A tyrosine on an exposed helix stands at the centre of this binding site, flanked by a second tyrosine, a phenylalanine and several charged side chains. The target is the ATP-dependent Clp protease adaptor ClpS from Bacteroidota, and the binder is a helical miniprotein of 78 residues.

Target sequence: MQRKQFIFGTQEQEQSSGEVMEQQAPVFDLVLFNDDVNTFDWVIETLIEVCDHELEQAEQCAYIVHYKGKCTVKSGDFETLEPLQRELSNRNLSAEII

Starting binder sequence: NQLKAFFLRPFRGSEFEAEMARRFDEFDAETLGVQKENEEKGLSDAQVDAKIQRVFEDFRAFVRALKRRLAIALGLLQ

Predicted complex (target, then binder):
């Protein structure tokens, strides 16, 4: 299914909202859920290594997971997120693609 | 509380440990206060997120300042 010329021809020019994630391409969220097993250090290190978080970003996500029970750690297409979800799971973190 | 343990660890055994623990408890209460305000007023998700982000940013600034005071007390800074 090729819509690239349509996308190029209408590159955000007819819609001022631009290329925000709710446009046409489905955007998935990789969501980390709270667990009481893993240390804060392990969560932070894993988010940096697997999800390319900067330190402050990883700290903020760990904080949000602690208080809200979950945090989106990356957004993108399913093919990008699937190997990341698998690696988070391999490291004993609870993560889902939504 | 693993989050509290994480933030207190640099101050364990120092004269700043009790101060850090009190500030952490205030930070924790501030965060829970945002949740209570949301329940009472029906804040939007964006409003909740912005308030929680501000609470964390203020806490992190305190932690950074307290680490500087610890380093001075240890003779690592002037």
């Amino acid at each position: 299914m090729q819509r690239k010329q349509f996308i190029f021809g209408t590159q955000e020019q007819e819609q001022s909202s631009g290329e925000v994630m709710e446009q046409q391409a489905p955007v998935f969220d990789l969501v980390l859920f709270n667990d009481d097993v893993n240390t804060f250090d392990w969560v932070i290190e894993t988010l940096i290594e697997v999800c390319d978080h900067e330190l402050e970003q990883a700290e903020q996500c760990a904080y949000i997971v602690h208080y809200k029970g979950k945090c989106t750690v990356k957004s993108g297409d399913f093919e990008t997120l699937e190997p990341l979800q698998r690696e988070l799971s391999n490291r004993n973190l609870s993560a889902e693609i939504i | 509380n693993q989050l509290k343990a994480f933030f207190l660890r640099p101050f364990r055994g120092s004269e700043f440990e009790a101060e850090m623990a009190r500030r952490f408890d205030e930070f924790d209460a501030e965060t829970l206060g945002v949740q209570k305000e949301n329940e009472e007023k029906g804040l939007s998700d964006a409003q909740v997120d912005a308030k929680i982000q501000r609470v964390f940013e203020d806490f992190r600034a305190f932690v950074r300042a307290l680490k500087r005071r610890l380093a001075i007390a240890l003779g690592l800074l002037q």

All structures and outcomes here are computed predictions about the interface, with no experiment behind them.

At the start, binder helix 1 lies against target F40, D41 and I44, helix 2 meets target Y63 and Y67, and helix 3 runs from target K68 past Y63 to E56. Mutations are always in the binder. Each design is compared with the working design, the best so far, which is initially the starting sequence.

What does T31→L in helix 2 do?

Result: It is expected to reduce affinity. T31 hydrogen-bonds to target Y63 and rests against both Y63 and Y67, whereas the leucine variant cannot be placed reliably. Leucine is larger and has no hydroxyl, so it probably fits poorly beside these tyrosines.

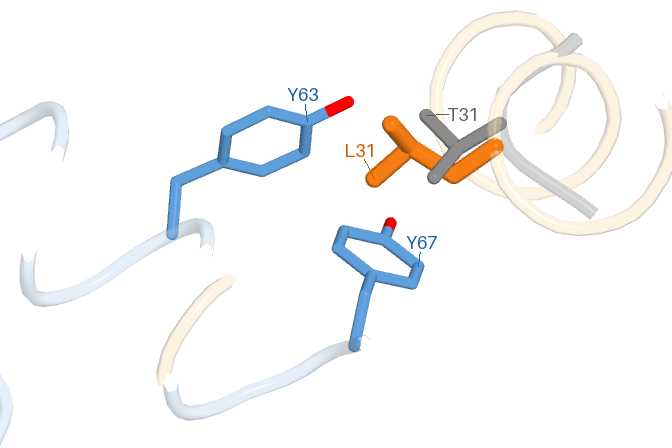
T31→L overlaid on the earlier pose, with the old side chain in gray, the new one in orange and target Y63 and Y67 in blue. Throughout, dashed lines are the polar contacts of just the one model drawn; the description keeps to bonds found in a majority of the models.

How does F24→S in helix 2 fare?

Result: Predicted affinity falls. F24 only grazes target Y67, so direct contact hardly explains why the variant lacks a dependable pose. The large ring may instead support the binder's own fold.

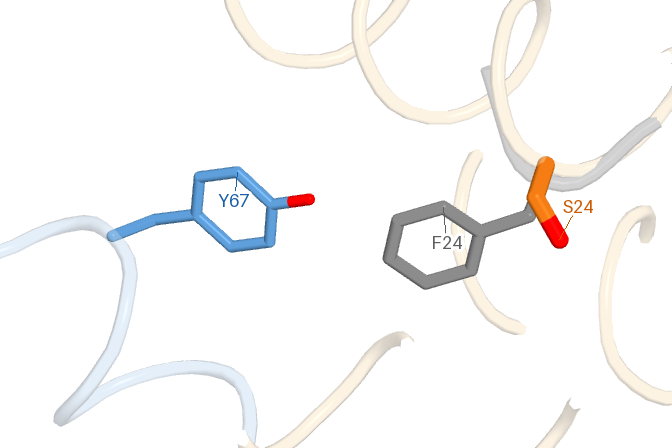
F24→S overlaid on the earlier pose, near target Y67.

What follows from L32→V, also in helix 2?

Result: Affinity is expected to stay about the same. Leucine brushes target Y67 and the shorter valine makes no lasting contact, which suggests that this touch matters little. The working design keeps L32.

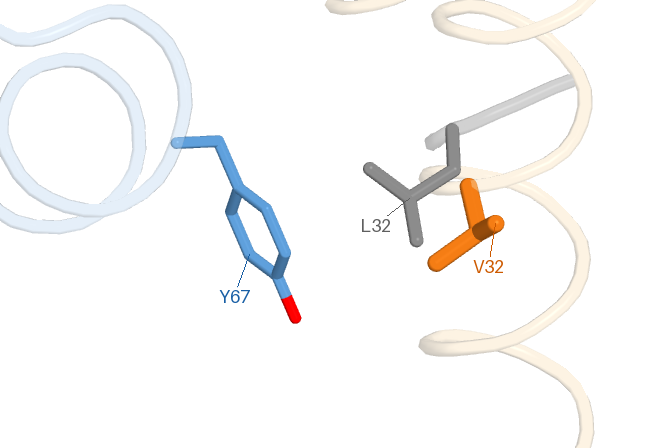
L32→V beside target Y67.

What happens when L3→N, D28→I and R64→H change all three helices at once?

Result: The combination is expected to reduce affinity, and its pose is uncertain. Beforehand, L3 nestles against target F40, H66 and Y67, D28 hydrogen-bonds to target Y67, and R64 skims target E56. A polar group among aromatic rings or the missing hydrogen bond could be responsible, but the effects cannot be separated.

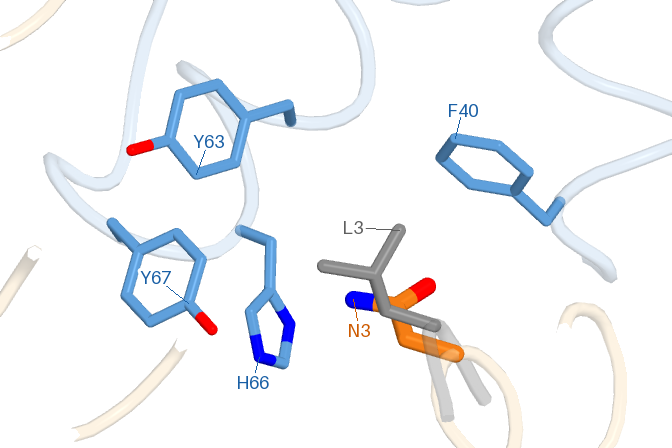
L3→N overlaid on the earlier pose, with target F40, Y63, H66 and Y67.

How does the design respond to D49→P in helix 3?

Result: Weaker binding is predicted. D49 forms a salt bridge with target K68, and no trustworthy pose emerges with proline. Proline removes the charge and tends to disrupt helices, and either could account for the loss.

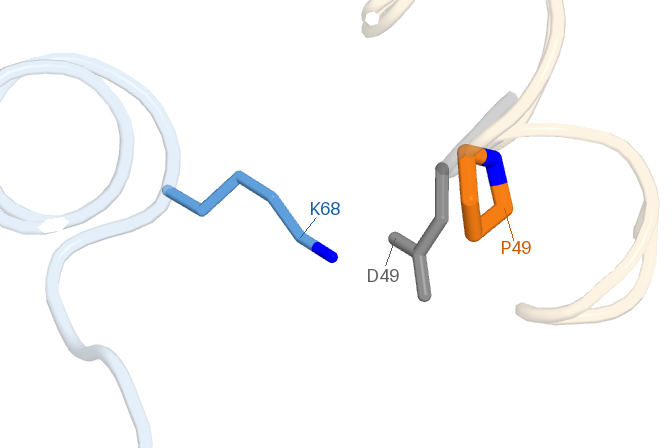
D49→P overlaid on the earlier pose, near target K68.

What is the effect of F56→L in helix 3?

Result: This mutation is expected to reduce affinity. The ring of binder F56 lies across target E59, Q60 and Y63, while the variant has no well-defined placement. Leucine remains hydrophobic but probably cannot cover the same broad patch.

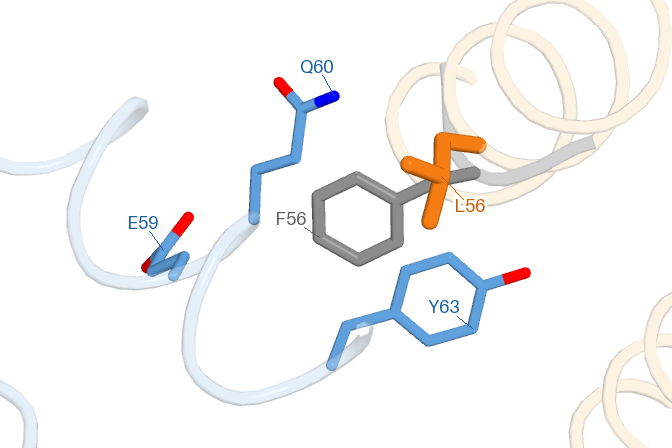
F56→L overlaid on the earlier pose, with target E59, Q60 and Y63.

What does R60→K do, a turn further along helix 3?

Result: Little change in affinity is expected, and the working design stands. R60 presses against target E56 and forms a salt bridge with it, whereas lysine only brushes target E56 and E59. Elsewhere, binder L32 settles against target Y67, and binder I52 gains a backbone hydrogen bond to target Y63. Either these gains compensate, or the salt bridge brings little net benefit.

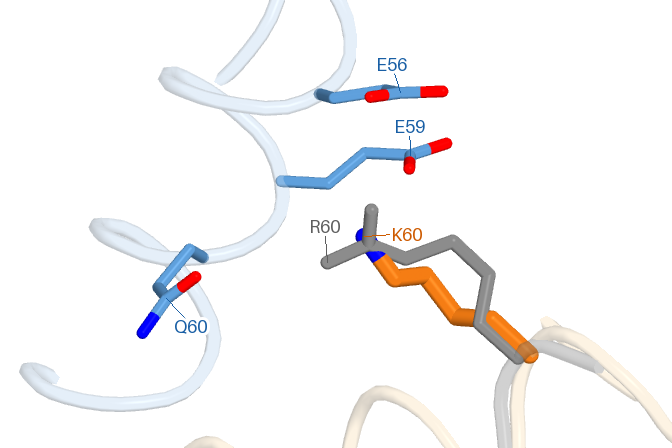
R60→K near target E56, E59 and Q60.

How does L77→A, in the loop at the binder's end, compare?

Result: Predicted affinity is essentially unchanged, and the mutation is not kept. Neither side chain holds a contact with the target. Binder L32 again meets target Y67, with no evident benefit.

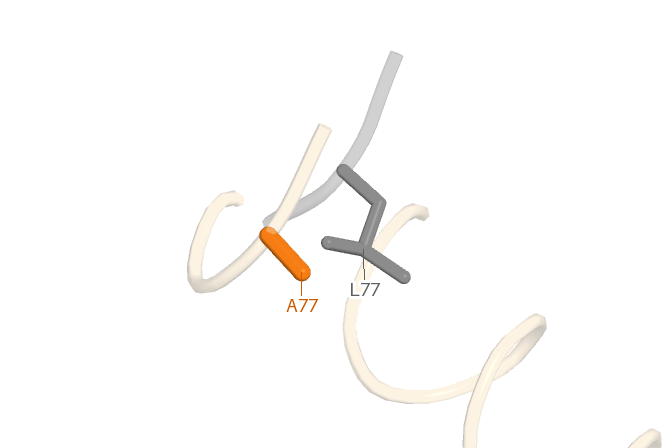
L77→A, with no target residue close enough to draw.

What comes of Q2→L at the start of helix 1?

Result: Affinity is expected to hold roughly level, so Q2 stays. The glutamine lightly touches target N38, T39 and F40. The variant's pose is uncertain, so contacts cannot explain why it fares similarly.

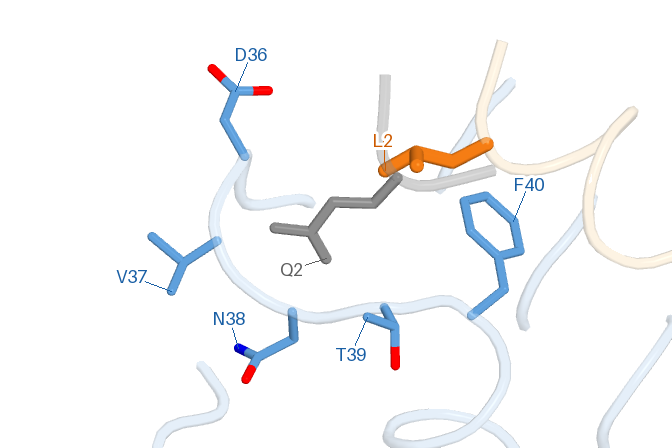
Q2→L beside the target stretch from D36 to F40.

What happens with R60→A in helix 3?

Result: It is expected to enhance affinity greatly, and it enters the working design. Alanine gives up the salt bridge and scarcely reaches target E56. However, binder F6 and F7 now pack against target E59, and binder R64 against target E56. Since lysine makes no difference here, a plausible reading is that a long, positive side chain gets in the way, and a small one lets its neighbours approach.

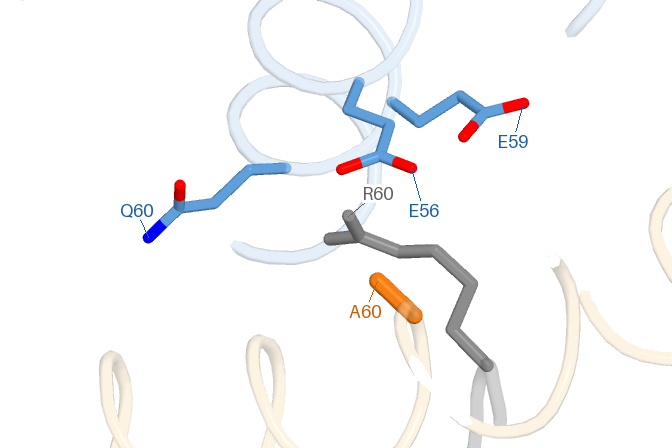
R60→A near target E56, E59 and Q60.

How do F6→N in helix 1 and V48→Y and I52→V in helix 3 act together?

Result: A large drop in affinity is predicted, with no reliable pose. In the working design, F6 covers target F40, D41, I44 and E59, V48 grazes target K68, and I52 leans on target Y63. Shrinking positions 6 and 52 may strip away packing, and tyrosine may crowd position 48, but no single mutation can be blamed.

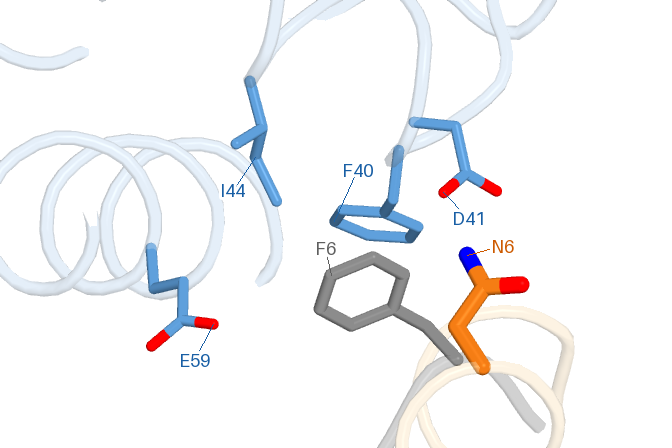
F6→N overlaid on the earlier pose, with target F40, D41, I44 and E59.

What does F27→Y in helix 2 bring?

Result: It is expected to reduce affinity sharply. F27 sits against target Y63, and the tyrosine variant cannot be positioned with confidence. The only addition is a hydroxyl, which suggests that the ring's tip lacks either room or a polar partner.

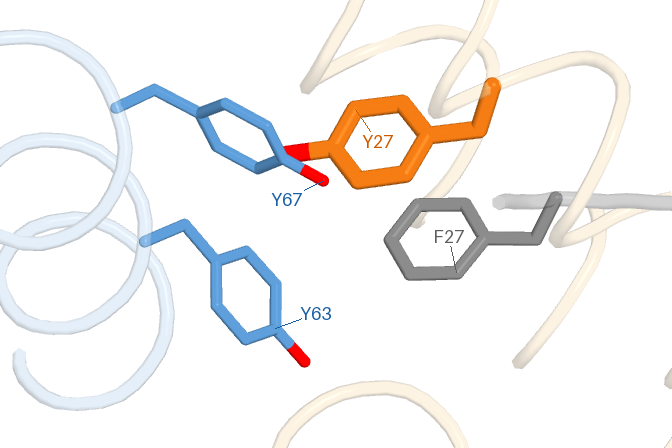
F27→Y beside target Y63 and Y67.

Where does F7→L in helix 1 lead?

Result: Much weaker binding is predicted. F7 rests on target E59, but leucine meets target Y63 in a shifted pose. Binder L3 also reaches target Y63, binder F27 moves from that ring to target Y67, and binder F56 picks up target I64. Binder F6 loses target E59, and T31 loses its hydrogen bond to target Y63. The ring at position 7 seems to help hold the whole interface in register.

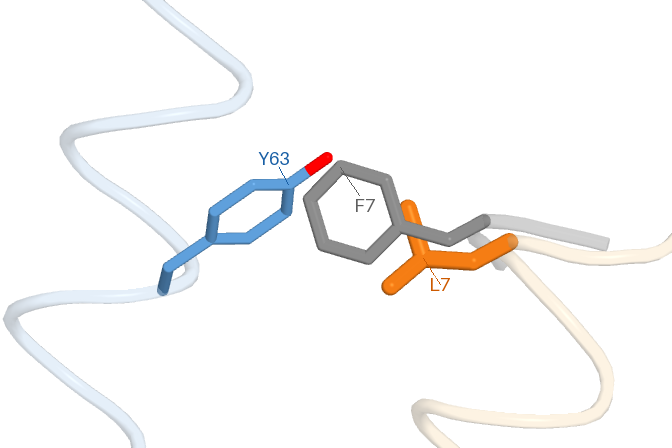
F7→L near target Y63, with the old binder overlaid on the new pose.

What is the joint effect of F7→Y in helix 1 with F56→Y and R64→S in helix 3?

Result: Together they are expected to reduce affinity greatly. Binder Y56 keeps the old ring's packing and adds hydrogen bonding to the backbone of target E56 and Q60. Yet Y7 hardly reaches target E59, and S64 loses the packing and salt bridge that arginine makes with target E56. The individual effects are unknown, but new hydrogen bonds clearly do not guarantee a better prediction.

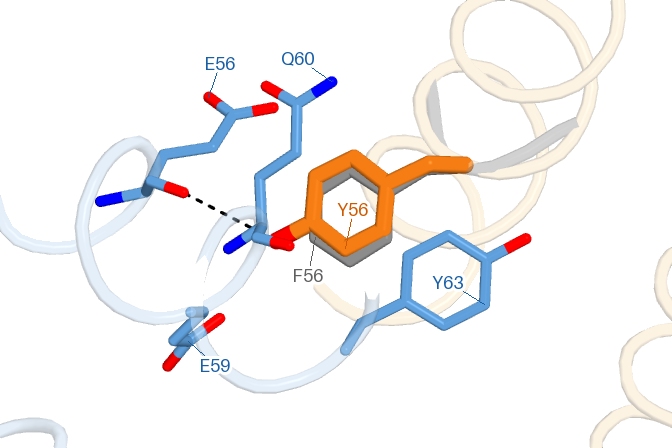
F56→Y with target E56, E59, Q60 and Y63, the old binder overlaid on the new pose.

How does F6→Y in helix 1 turn out?

Result: Enhanced affinity is expected, and Y6 is carried forward. The ring still packs against target F40, D41, I44 and E59, and it now hydrogen-bonds to E59 as well. This patch mixes hydrophobic and acidic side chains, which probably suits a ring bearing a hydrogen-bond donor.

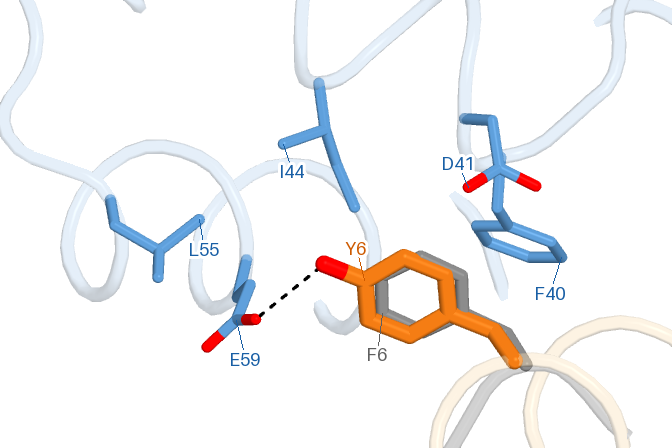
F6→Y among target F40, D41, I44, L55 and E59.

What follows from I52→L in helix 3?

Result: The mutation is expected to enhance affinity and joins the working design. Both isomers pack against target Y63, so the contact changes lie elsewhere. Binder Q2 hydrogen-bonds to the backbone of target F40, and target K68 gains a salt bridge from binder D45 and packing from binder D49. Meanwhile, binder L32 leaves target Y67. Leucine's different branching may let the helices seat more comfortably.

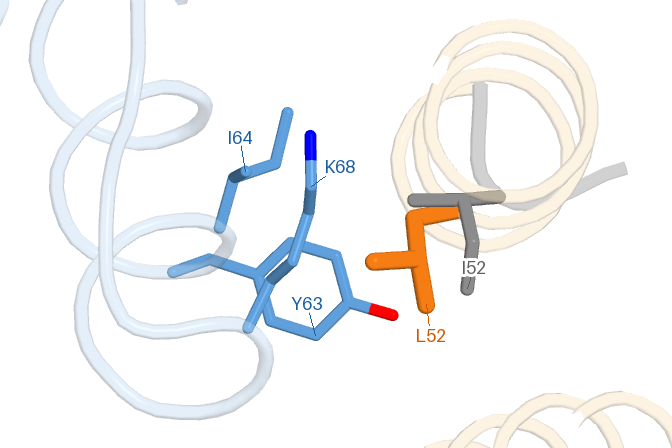
I52→L beside target Y63, I64 and K68.

What happens when Q2→F and Y6→N in helix 1 accompany R64→Y in helix 3?

Result: Predicted affinity falls steeply, and no convincing pose remains. The mutations replace side chains that hydrogen-bond to the backbone of target F40, hydrogen-bond to target E59 and pair with target E56, respectively. Asparagine at position 6 again appears in a much poorer design, although it is never tested alone.

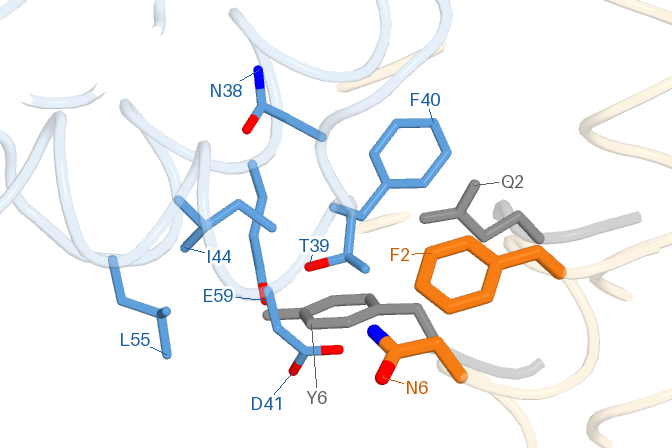
Y6→N and Q2→F overlaid on the earlier pose, near target residues including T39, F40, D41, I44 and E59.

How do L3→V and Y6→H in helix 1 fare alongside D28→E in helix 2?

Result: This set is expected to enhance affinity, and all three mutations are kept. V3 retains leucine's contacts with target F40 and Y67 and adds H66. H6 packs against target F40, I44 and E59, and hydrogen-bonds to D41 as well as E59. E28 preserves the hydrogen bond to target Y67 and also lies against that residue.

Elsewhere, binder F7 gains packing with target F40 and binder A60 with target E56, while binder Q53 loses it with target Q60 and binder R64 with target E56. Histidine's two ring nitrogens may suit a spot between acidic groups, but the credit belongs to the set.

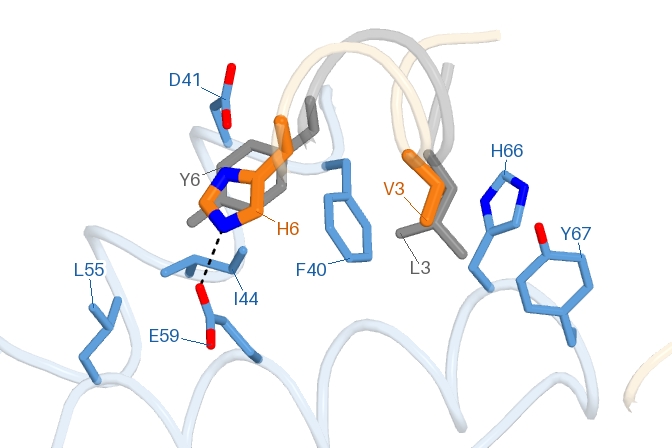
Y6→H and L3→V with target F40, D41, I44, L55, E59, H66 and Y67.

What does F27→L in helix 2 do?

Result: No appreciable change in affinity is expected, so F27 stays. Leucine packs against target Y63 as phenylalanine does, and binder Q53 regains target Q60. Set beside the tyrosine variant, this suggests that position 27 needs a nonpolar side chain, which need not be aromatic.

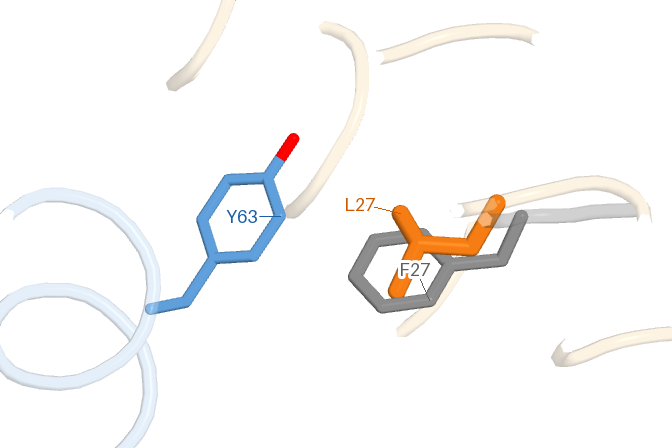
F27→L beside target Y63.

The best design overall carries L3→V, F6→H, D28→E, I52→L and R60→A. It is predicted to bind far better than the start, and its interface is modelled with confidence.

Final binder sequence: NQVKAHFLRPFRGSEFEAEMARRFDEFEAETLGVQKENEEKGLSDAQVDAKLQRVFEDFAAFVRALKRRLAIALGLLQ

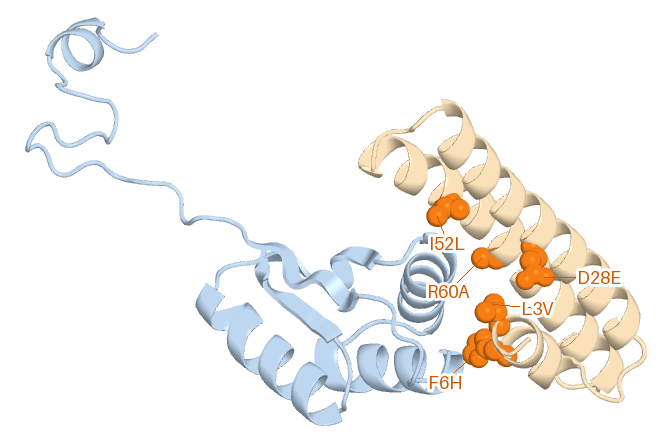
The final complex, with the target in pale blue, the binder in pale orange and the side chains that differ from the start as orange spheres.

The predictions favor a binder that surrounds target Y63 with nonpolar side chains and offers it a hydrogen bond: phenylalanine or leucine at position 27, threonine at 31, leucine at 52 and phenylalanine at 56. Target Y67 takes packing from binder V3 and hydrogen bonds from binder E28 and, at its backbone, Q35.

On helix 1, they favor phenylalanine at position 7 and a ring able to donate hydrogen bonds at 6, facing target F40, D41, I44 and E59. On helix 3, alanine at 60 is strongly preferred to arginine or lysine, even at the cost of a salt bridge. Complementary charges line the rim, with binder R9 at target D41, binder R64 at target E56, and binder D45 and D49 at target K68.

The single changes to avoid are leucine at 7, 31 or 56, tyrosine at 27, serine at 24 and proline at 49. Asparagine at 3 or 6 and replacement of R64 also look unfavorable, though that evidence comes only from combined mutations.